Side-chain replacements in an antibody Fv against a MarR-type protein

The target was a MarR-type helix-turn-helix domain protein from Chloroflexota. Its site was a patch of beta strands flanked by polar and charged loops. All structures and binding outcomes described here were computed, not measured.

Target sequence: MDEKWTFITNHGLVLSHIAQNPKITAREIALTVGITERTTHKIITDLEQSNYISKTRIGRRNIYEVNFRNYLRHPSKKDIEVSSILQALNVTIDNSDSNDSKYASA

Starting antibody, numbered sequentially along each chain: VH: EVQLVESGGGLVQPGGSLRLSCAASGLTSSDRRSSWVRQAPGKGLEWVSVFHSGDVTNNADSVKGRFTISRDNSKNTLYLQMNSLRAEDTAVYYCARPKRSGALAVWGQGTTVTVSS VL: DIQMTQSPSSLSASVGDRVTITCRASQSIFNNLNWYQQKPGKAPKLLIYAASKLQSGVPSRFSGSGSGTDFTLTISSLQPEDFAIYYCQEDLFVLRGYTFGPGTKVDIK

A model of the two together, with the target as the first chain:
Amino acid sequence: MDEKWTFITNHGLVLSHIAQNPKITAREIALTVGITERTTHKIITDLEQSNYISKTRIGRRNIYEVNFRNYLRHPSKKDIEVSSILQALNVTIDNSDSNDSKYASA
Amino acid sequence: EVQLVESGGGLVQPGGSLRLSCAASGLTSSDRRSSWVRQAPGKGLEWVSVFHSGDVTNNADSVKGRFTISRDNSKNTLYLQMNSLRAEDTAVYYCARPKRSGALAVWGQGTTVTVSS
Amino acid sequence: DIQMTQSPSSLSASVGDRVTITCRASQSIFNNLNWYQQKPGKAPKLLIYAASKLQSGVPSRFSGSGSGTDFTLTISSLQPEDFAIYYCQEDLFVLRGYTFGPGTKVDIK
Repeated sequence: MDEKWTFITNHGLVLSHIAQNPKITAREIALTVGITERTTHKIITDLEQSNYISKTRIGRRNIYEVNFRNYLRHPSKKDIEVSSILQALNVTIDNSDSNDSKYASA
Repeated sequence: EVQLVESGGGLVQPGGSLRLSCAASGLTSSDRRSSWVRQAPGKGLEWVSVFHSGDVTNNADSVKGRFTISRDNSKNTLYLQMNSLRAEDTAVYYCARPKRSGALAVWGQGTTVTVSS
Repeated sequence: DIQMTQSPSSLSASVGDRVTITCRASQSIFNNLNWYQQKPGKAPKLLIYAASKLQSGVPSRFSGSGSGTDFTLTISSLQPEDFAIYYCQEDLFVLRGYTFGPGTKVDIK
């Protein structure tokens, strides 16, 4: 019997890769996470239906956006933004204060 | 201080074309995210077009196929090419730059486009 | 897509009054709600972002509250310079575009 235990679910991993690379393909996600493309598409659909991501077709590519202000799903953690988990996974570009400093806060 | 100055507005007949410019000054970063927002006389604000991270662009359905957003990074200038203009495109056109989110923190003064026969 | 409504469409108030403007989204936008002030002949000015965060340089009499679908802008003590139209705006997913509320006009008596 295999011990299949991870701290972060495949939904969390898929979201983290989308947040790091909004132009990532489902194939690239599947290879990196170690899941099938079919499972990857299912997870993307789950994330989209729950408003963690948006998928927009621009030209020939799907471009993702992440709603960093959406909450964790477990009732005991419902007040915690998903950005906290993403920061713990070293996702900094889309949610960093450095974007705000580029506009010179006054 | 970041400042945005729009230009290129004017009077044009239906079916005509204009190109709006938005010159940015005081930029200290490589963040190129910008939007065009318009306001018809006596009306509210309407999003028109976005230039986003990775040079990704999108346009509102009302202008899709007629308007094209682009940028000349060497001049820090955003453009809106407007073709096949209609009377309902009459508005003040603003360029704006967002915070890390979509909150539009910096706005230009606007340039007026009038489309009339 | 997301529809935004504002209430009231207009109001008149005296200097010193507490003014409350509401904004409602047709679906949850979480805290992805911004407030703008626009004076006649001028560009909009960002007041509040992320539902409740005060933009730099904005007087502390302005505050924002709410999350999900219902949001409120409050001016705790109306000043003569607060005569303007106030817009809410959702920024849930920027590549889909922004949706602005229809605006609330505030007149000083």

At the start, light-chain CDR3 lay against the strands, with backbone hydrogen bonds from its Val94 and Leu95 to target Glu65. Light-chain CDR1 met the target loop from Asn67 to Tyr71. Heavy-chain CDR2 touched target Lys23, Ile58 and Ile63, and heavy-chain CDR3 reached target Asp97.

The first mutant carried light-chain R96K, replacing an arginine that hydrogen-bonded to target Ser54. R96K was predicted to improve binding and was kept. The lysine bonded instead to the backbone of target Lys55, so its compact amine may have suited that strand better than the broad guanidinium group.

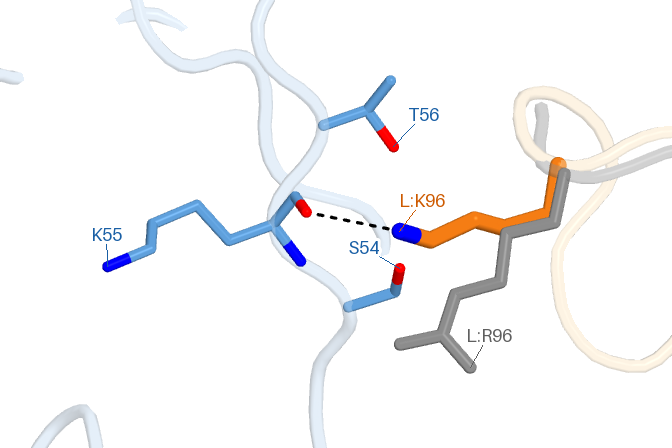
Light-chain R96K near target Ser54, Lys55 and Thr56, with the old side chain gray, the new one orange and target residues blue. Throughout, dashed lines are the polar contacts of just the one model drawn; the text follows the consensus of the predictions, so the two can differ.

Next came heavy-chain R100T/S101T with light-chain D91G. Arg100 rested against target Asp94, while the other two grazed target Arg69. The prediction was a worse binder, and the mutant was dropped. The threonines made only glancing contacts, the glycine made no steady one, and in the shifted pose light-chain Asn32 lost its hydrogen bond to target Arg69. That thinner interface probably explained the loss.

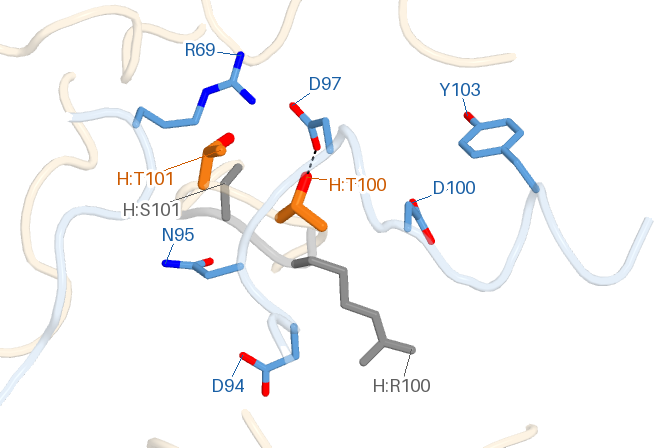
Heavy-chain R100T/S101T near target Arg69, Asp94 and Asp97.

Light-chain F93I/V94H altered the middle of CDR3, where Phe93 lay against target Asn51, Ile53, Ser54, Glu65 and Asn67, and Val94 bonded to target Glu65. Our model estimated that the pair greatly diminished binding, so it was discarded. No reliable pose emerged. Losing the broad ring was a plausible cause, although the histidine could also have contributed.

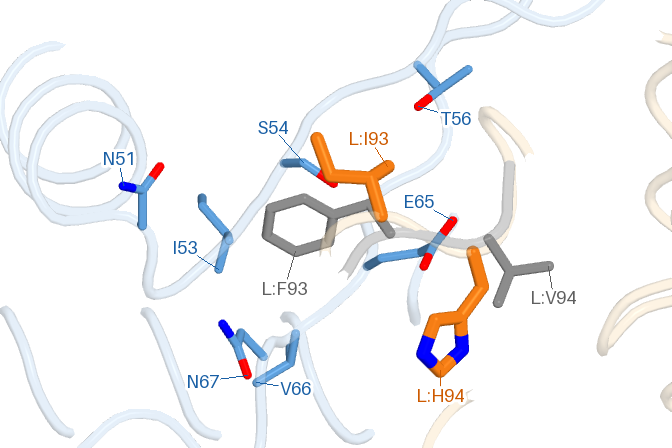
Light-chain F93I/V94H with target Ile53, Ser54, Glu65 and Asn67.

In CDR1, light-chain F30Y/N31R replaced a phenylalanine touching target Asn51, Asn70 and Tyr71, and an asparagine hydrogen-bonded to that same Tyr71. The predicted interaction benefited, making this the best design so far. Tyr30 kept the ring's contacts and added target Arg69, whereas Arg31 only brushed target Arg69, Tyr71 and Glu81. The pose moved, and light-chain Lys96 lost its bond to target Lys55. Wider packing may have outweighed the lost bonds, but neither replacement was tested alone.

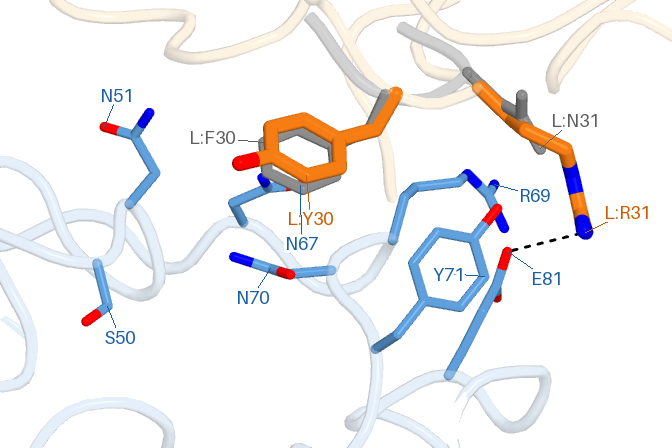
Light-chain F30Y/N31R near target Asn51, Arg69, Asn70, Tyr71 and Glu81.

Light-chain F93N put a small amide in place of the ring covering target Ile53, Ser54, Glu65 and Asn67. In this mutant, the modelled interaction was severely weakened, and Phe93 stayed. The antibody could not be placed with confidence. Because this replacement stood alone, it pointed directly to position 93, where a large nonpolar surface was probably needed against the strands.

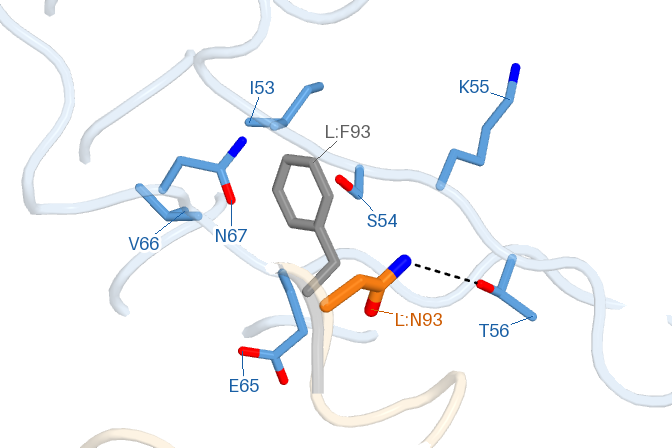
Light-chain F93N with target Ile53, Ser54, Glu65 and Asn67.

Heavy-chain D31T was paired with light-chain A50N. The aspartate had no lasting target contact, while the alanine sat against target Arg69. Predicted binding was worse than that of the best design so far, and both were set aside. In the altered pose, Thr31 still found no partner and Asn50 barely reached the arginine. A polar amide may have fitted there less snugly than a methyl group.

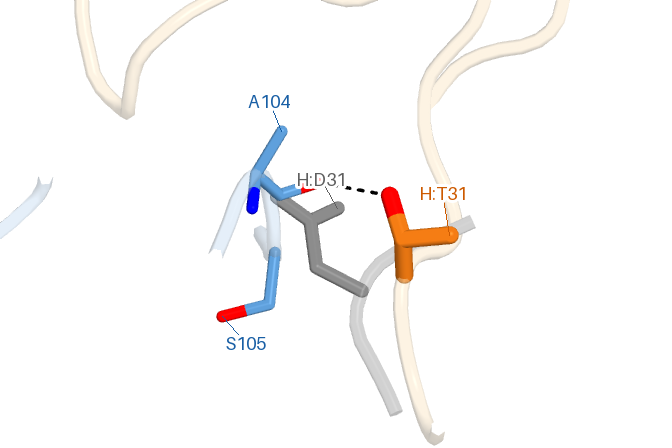
Heavy-chain D31T with target Ala104 and Ser105, the old binder laid onto the new pose.

Light-chain Y30D/A50V changed two residues that touched target Arg69, the tyrosine also meeting target Asn51, Asn70 and Tyr71. The pair was predicted to have essentially no effect on binding and was not adopted. Asp30 hydrogen-bonded to target Asn67 and lay against Arg69 and Asn70, while Val50 kept the arginine contact. As the pose shifted, heavy-chain Arg100 gained a salt bridge to target Asp94, and light-chain Ser28 a backbone hydrogen bond to target Asn51. These gains may have offset the missing ring.

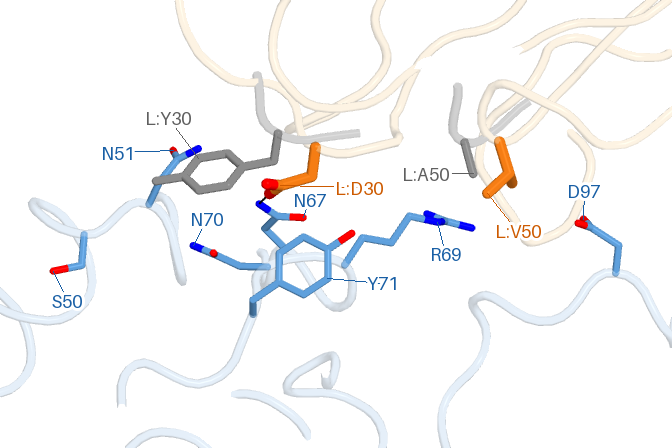
Light-chain Y30D/A50V near target Asn51, Asn67, Arg69 and Asn70.

Light-chain L95P replaced a leucine that nestled against target Ile63 and Glu65 and made a backbone hydrogen bond to the latter. Our model estimated that it sharply diminished binding, and the leucine was retained. There was no trustworthy pose to inspect. Proline lacks a backbone amide hydrogen and restricts loop shape, so it may have disrupted both bonding and packing.

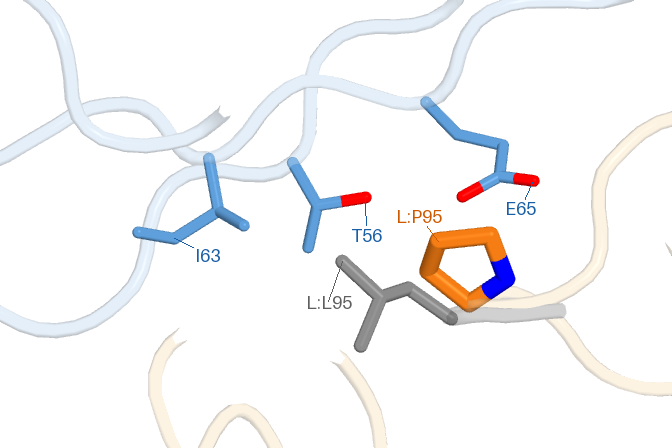
Light-chain L95P with target Thr56, Ile63 and Glu65.

Heavy-chain V56I/P98I/R100T spanned two loops. Val56 touched target Lys23 and Ile63, Pro98 had no steady partner, and Arg100 now lay along target Phe68, Ile93 and Asp94. The computed interaction was largely unaffected, so the design stayed as it was. The pose shifted, with Ile56 keeping the valine's partners and Ile98 and Thr100 only skimming the target around Asn95. The arginine's packing seemed dispensable here, unless the other replacements compensated.

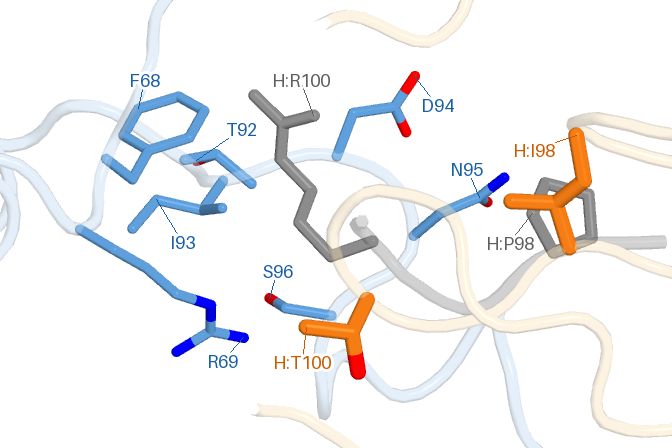
Heavy-chain P98I/R100T near target Phe68, Ile93, Asp94 and Asn95.

Light-chain K53R/L92P replaced a lysine close to the like charge of target Arg69 and a leucine resting on target Asn67. In this mutant, the predicted interaction was weakened, and neither replacement was kept. Arg53 formed a salt bridge with target Glu81 but remained near Arg69, and Pro92 made only faint contact. Despite other gains in the new pose, heavy-chain Arg100 came off target Asp94 and light-chain Tyr30 came off target Arg69. Lost packing, or a proline constraining CDR3, may have outweighed the added charge pairing.

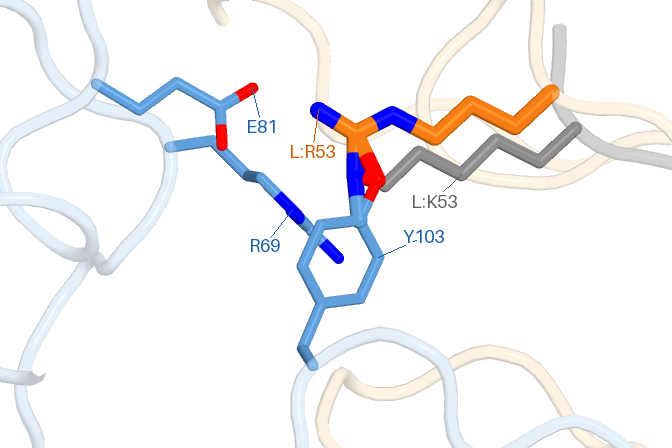
Light-chain K53R near target Arg69, Glu81 and Tyr103.

Heavy-chain H52W enlarged a CDR2 histidine that just grazed target Glu65. Predicted binding was about equal to that of the best design so far, which remained in place. The tryptophan touched the glutamate just as lightly, suggesting that the extra ring surface went unused in this pose.

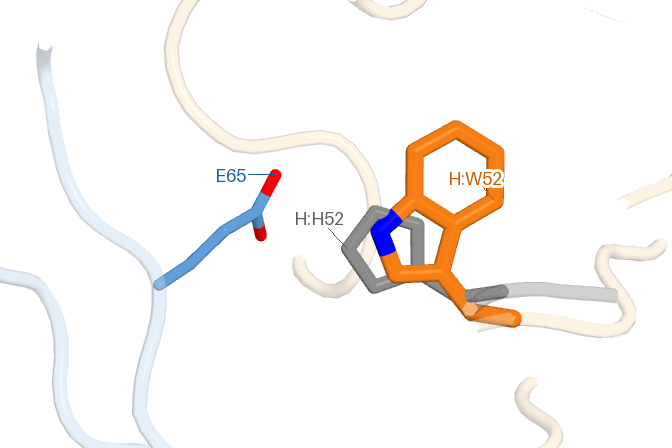
Heavy-chain H52W near target Glu65.

Light-chain Y30T/R31K/A50D returned to the residues around target Arg69: the well-packed tyrosine, the loosely engaged arginine and the alanine resting on it. The trio was predicted to leave binding about the same and was not carried forward. Thr30 and Lys31 made slight contacts, while light-chain Asp50 and Asp91 formed salt bridges with target Arg69. The pose moved, and heavy-chain Gly54 lost its backbone bond to target Lys23. Charge pairing apparently balanced the losses.

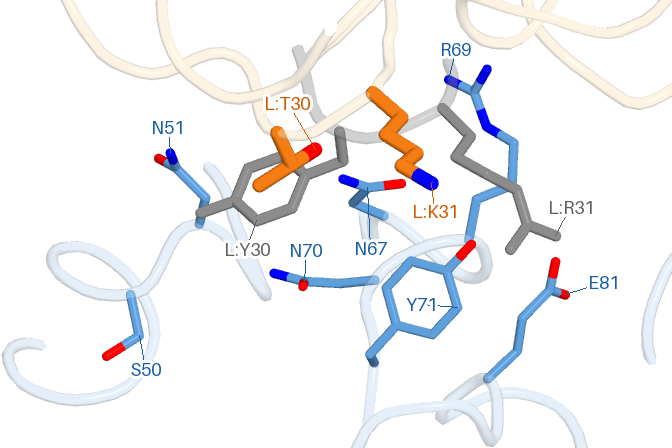
Light-chain Y30T/R31K near target Asn51, Asn67, Asn70 and Tyr71.

Heavy-chain R32Y/H52W/V56I replaced an arginine with no stable contact, the histidine grazing target Glu65 and the valine on target Lys23 and Ile63. The prediction was a better binder, which became the best design so far. In a shifted pose, Trp52 settled against target Pro22 and Glu65, Ile56 kept the valine's contacts, and light-chain Tyr30 gained a hydrogen bond to target Asn70. H52W had been neutral alone, as had the earlier mutant containing V56I, so the gain may have depended on the combination. Tyr32 had no steady contact to explain its part.

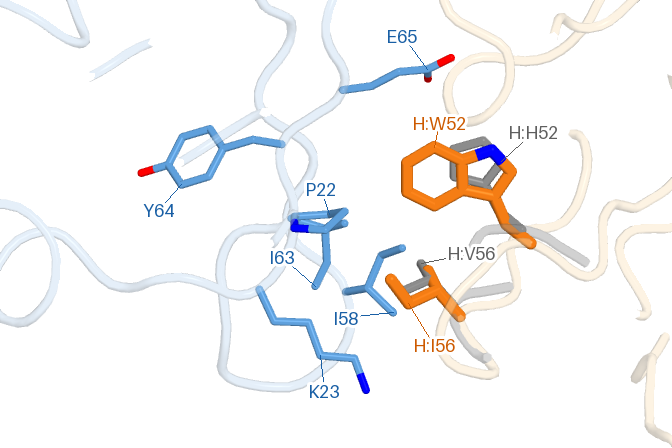
Heavy-chain H52W/V56I near target Pro22, Lys23, Ile63 and Glu65.

Heavy-chain G54Y with light-chain N32S/K96D changed three hydrogen-bonding residues. Gly54 bonded through its backbone to target Lys23, Asn32 to target Asn67, and Lys96 once again to the backbone of target Lys55. Our model estimated that binding fell steeply, and the mutant was rejected. It gave no dependable pose. Crowding at the glycine, the serine's shorter reach and the reversed charge at position 96 were all possible causes.

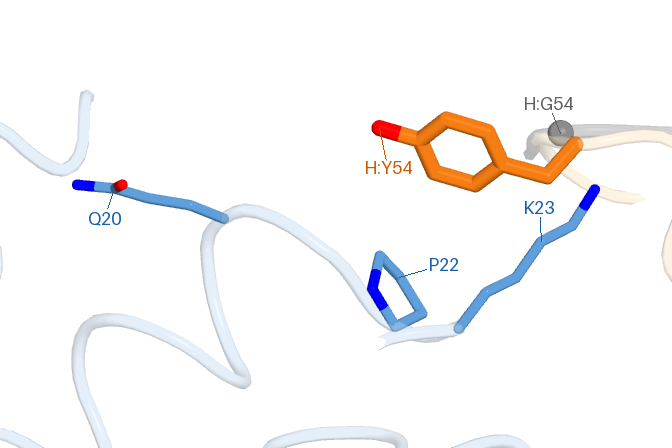
Heavy-chain G54Y with target Gln20, Pro22 and Lys23, the mutant laid onto the earlier design's pose.

Light-chain L95Y put an aromatic ring where leucine met target Ile63. The predicted interaction suffered badly, and Leu95 stayed. The tyrosine preserved the backbone bond to target Glu65 but lay against target Thr56 instead of Ile63. A new salt bridge from light-chain Arg31 to target Glu81 did not rescue it. Together with L95P, this suggested that the leucine's aliphatic fit mattered beyond its backbone bond.

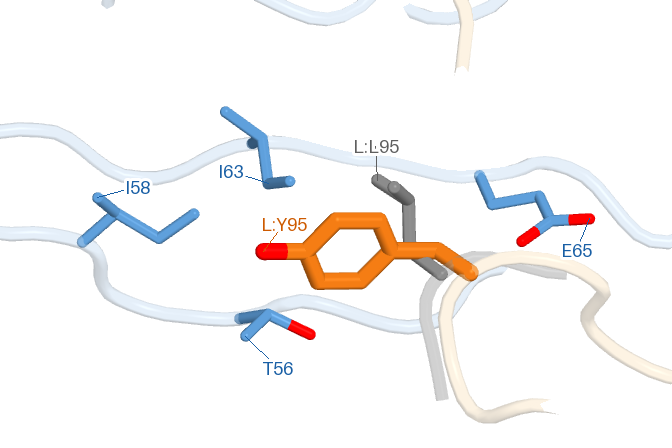
Light-chain L95Y near target Thr56, Ile58, Ile63 and Glu65.

The best design overall combined heavy-chain R32Y/H52W/V56I with light-chain F30Y/N31R/R96K. It was predicted to bind far better than the starting antibody, with moderate confidence in the modelled interface.

Final sequence: VH: EVQLVESGGGLVQPGGSLRLSCAASGLTSSDYRSSWVRQAPGKGLEWVSVFWSGDITNNADSVKGRFTISRDNSKNTLYLQMNSLRAEDTAVYYCARPKRSGALAVWGQGTTVTVSS VL: DIQMTQSPSSLSASVGDRVTITCRASQSIYRNLNWYQQKPGKAPKLLIYAASKLQSGVPSRFSGSGSGTDFTLTISSLQPEDFAIYYCQEDLFVLKGYTFGPGTKVDIK

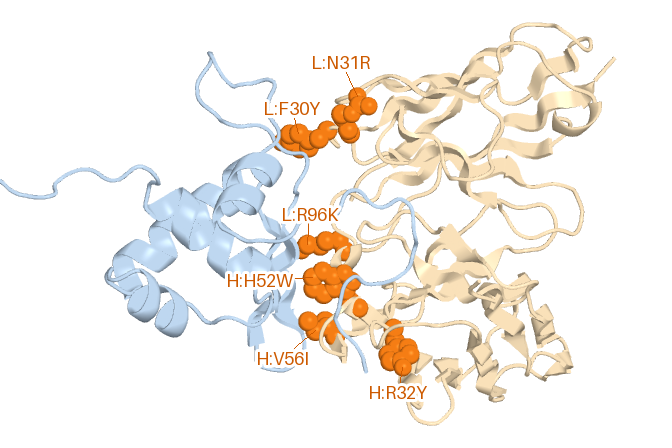
The final complex, with the target pale blue, the antibody pale orange and side chains that differ from the start as orange spheres.

Above all, the predictions favored light-chain CDR3 fitted to the target's strands: a phenylalanine at 93, a leucine at 95 against target Ile63, backbone bonds to target Glu65, and lysine over arginine at 96. Beside it, they favored light-chain Tyr30 and Asn32 along the loop bearing target Arg69, although smaller residues at 30 were tolerated when new polar contacts appeared. On the heavy chain, they favored Trp52 and Ile56 around target Pro22, Lys23 and Ile63, together with Tyr32 and a retained Gly54.

The clearest things to avoid were a small polar residue at light-chain 93 and proline or tyrosine at light-chain 95. Mutants with light-chain Asn50, Pro92 or Asp96 also fared poorly in the predictions, though those replacements never stood alone. Added salt bridges at best broke even when packing was lost.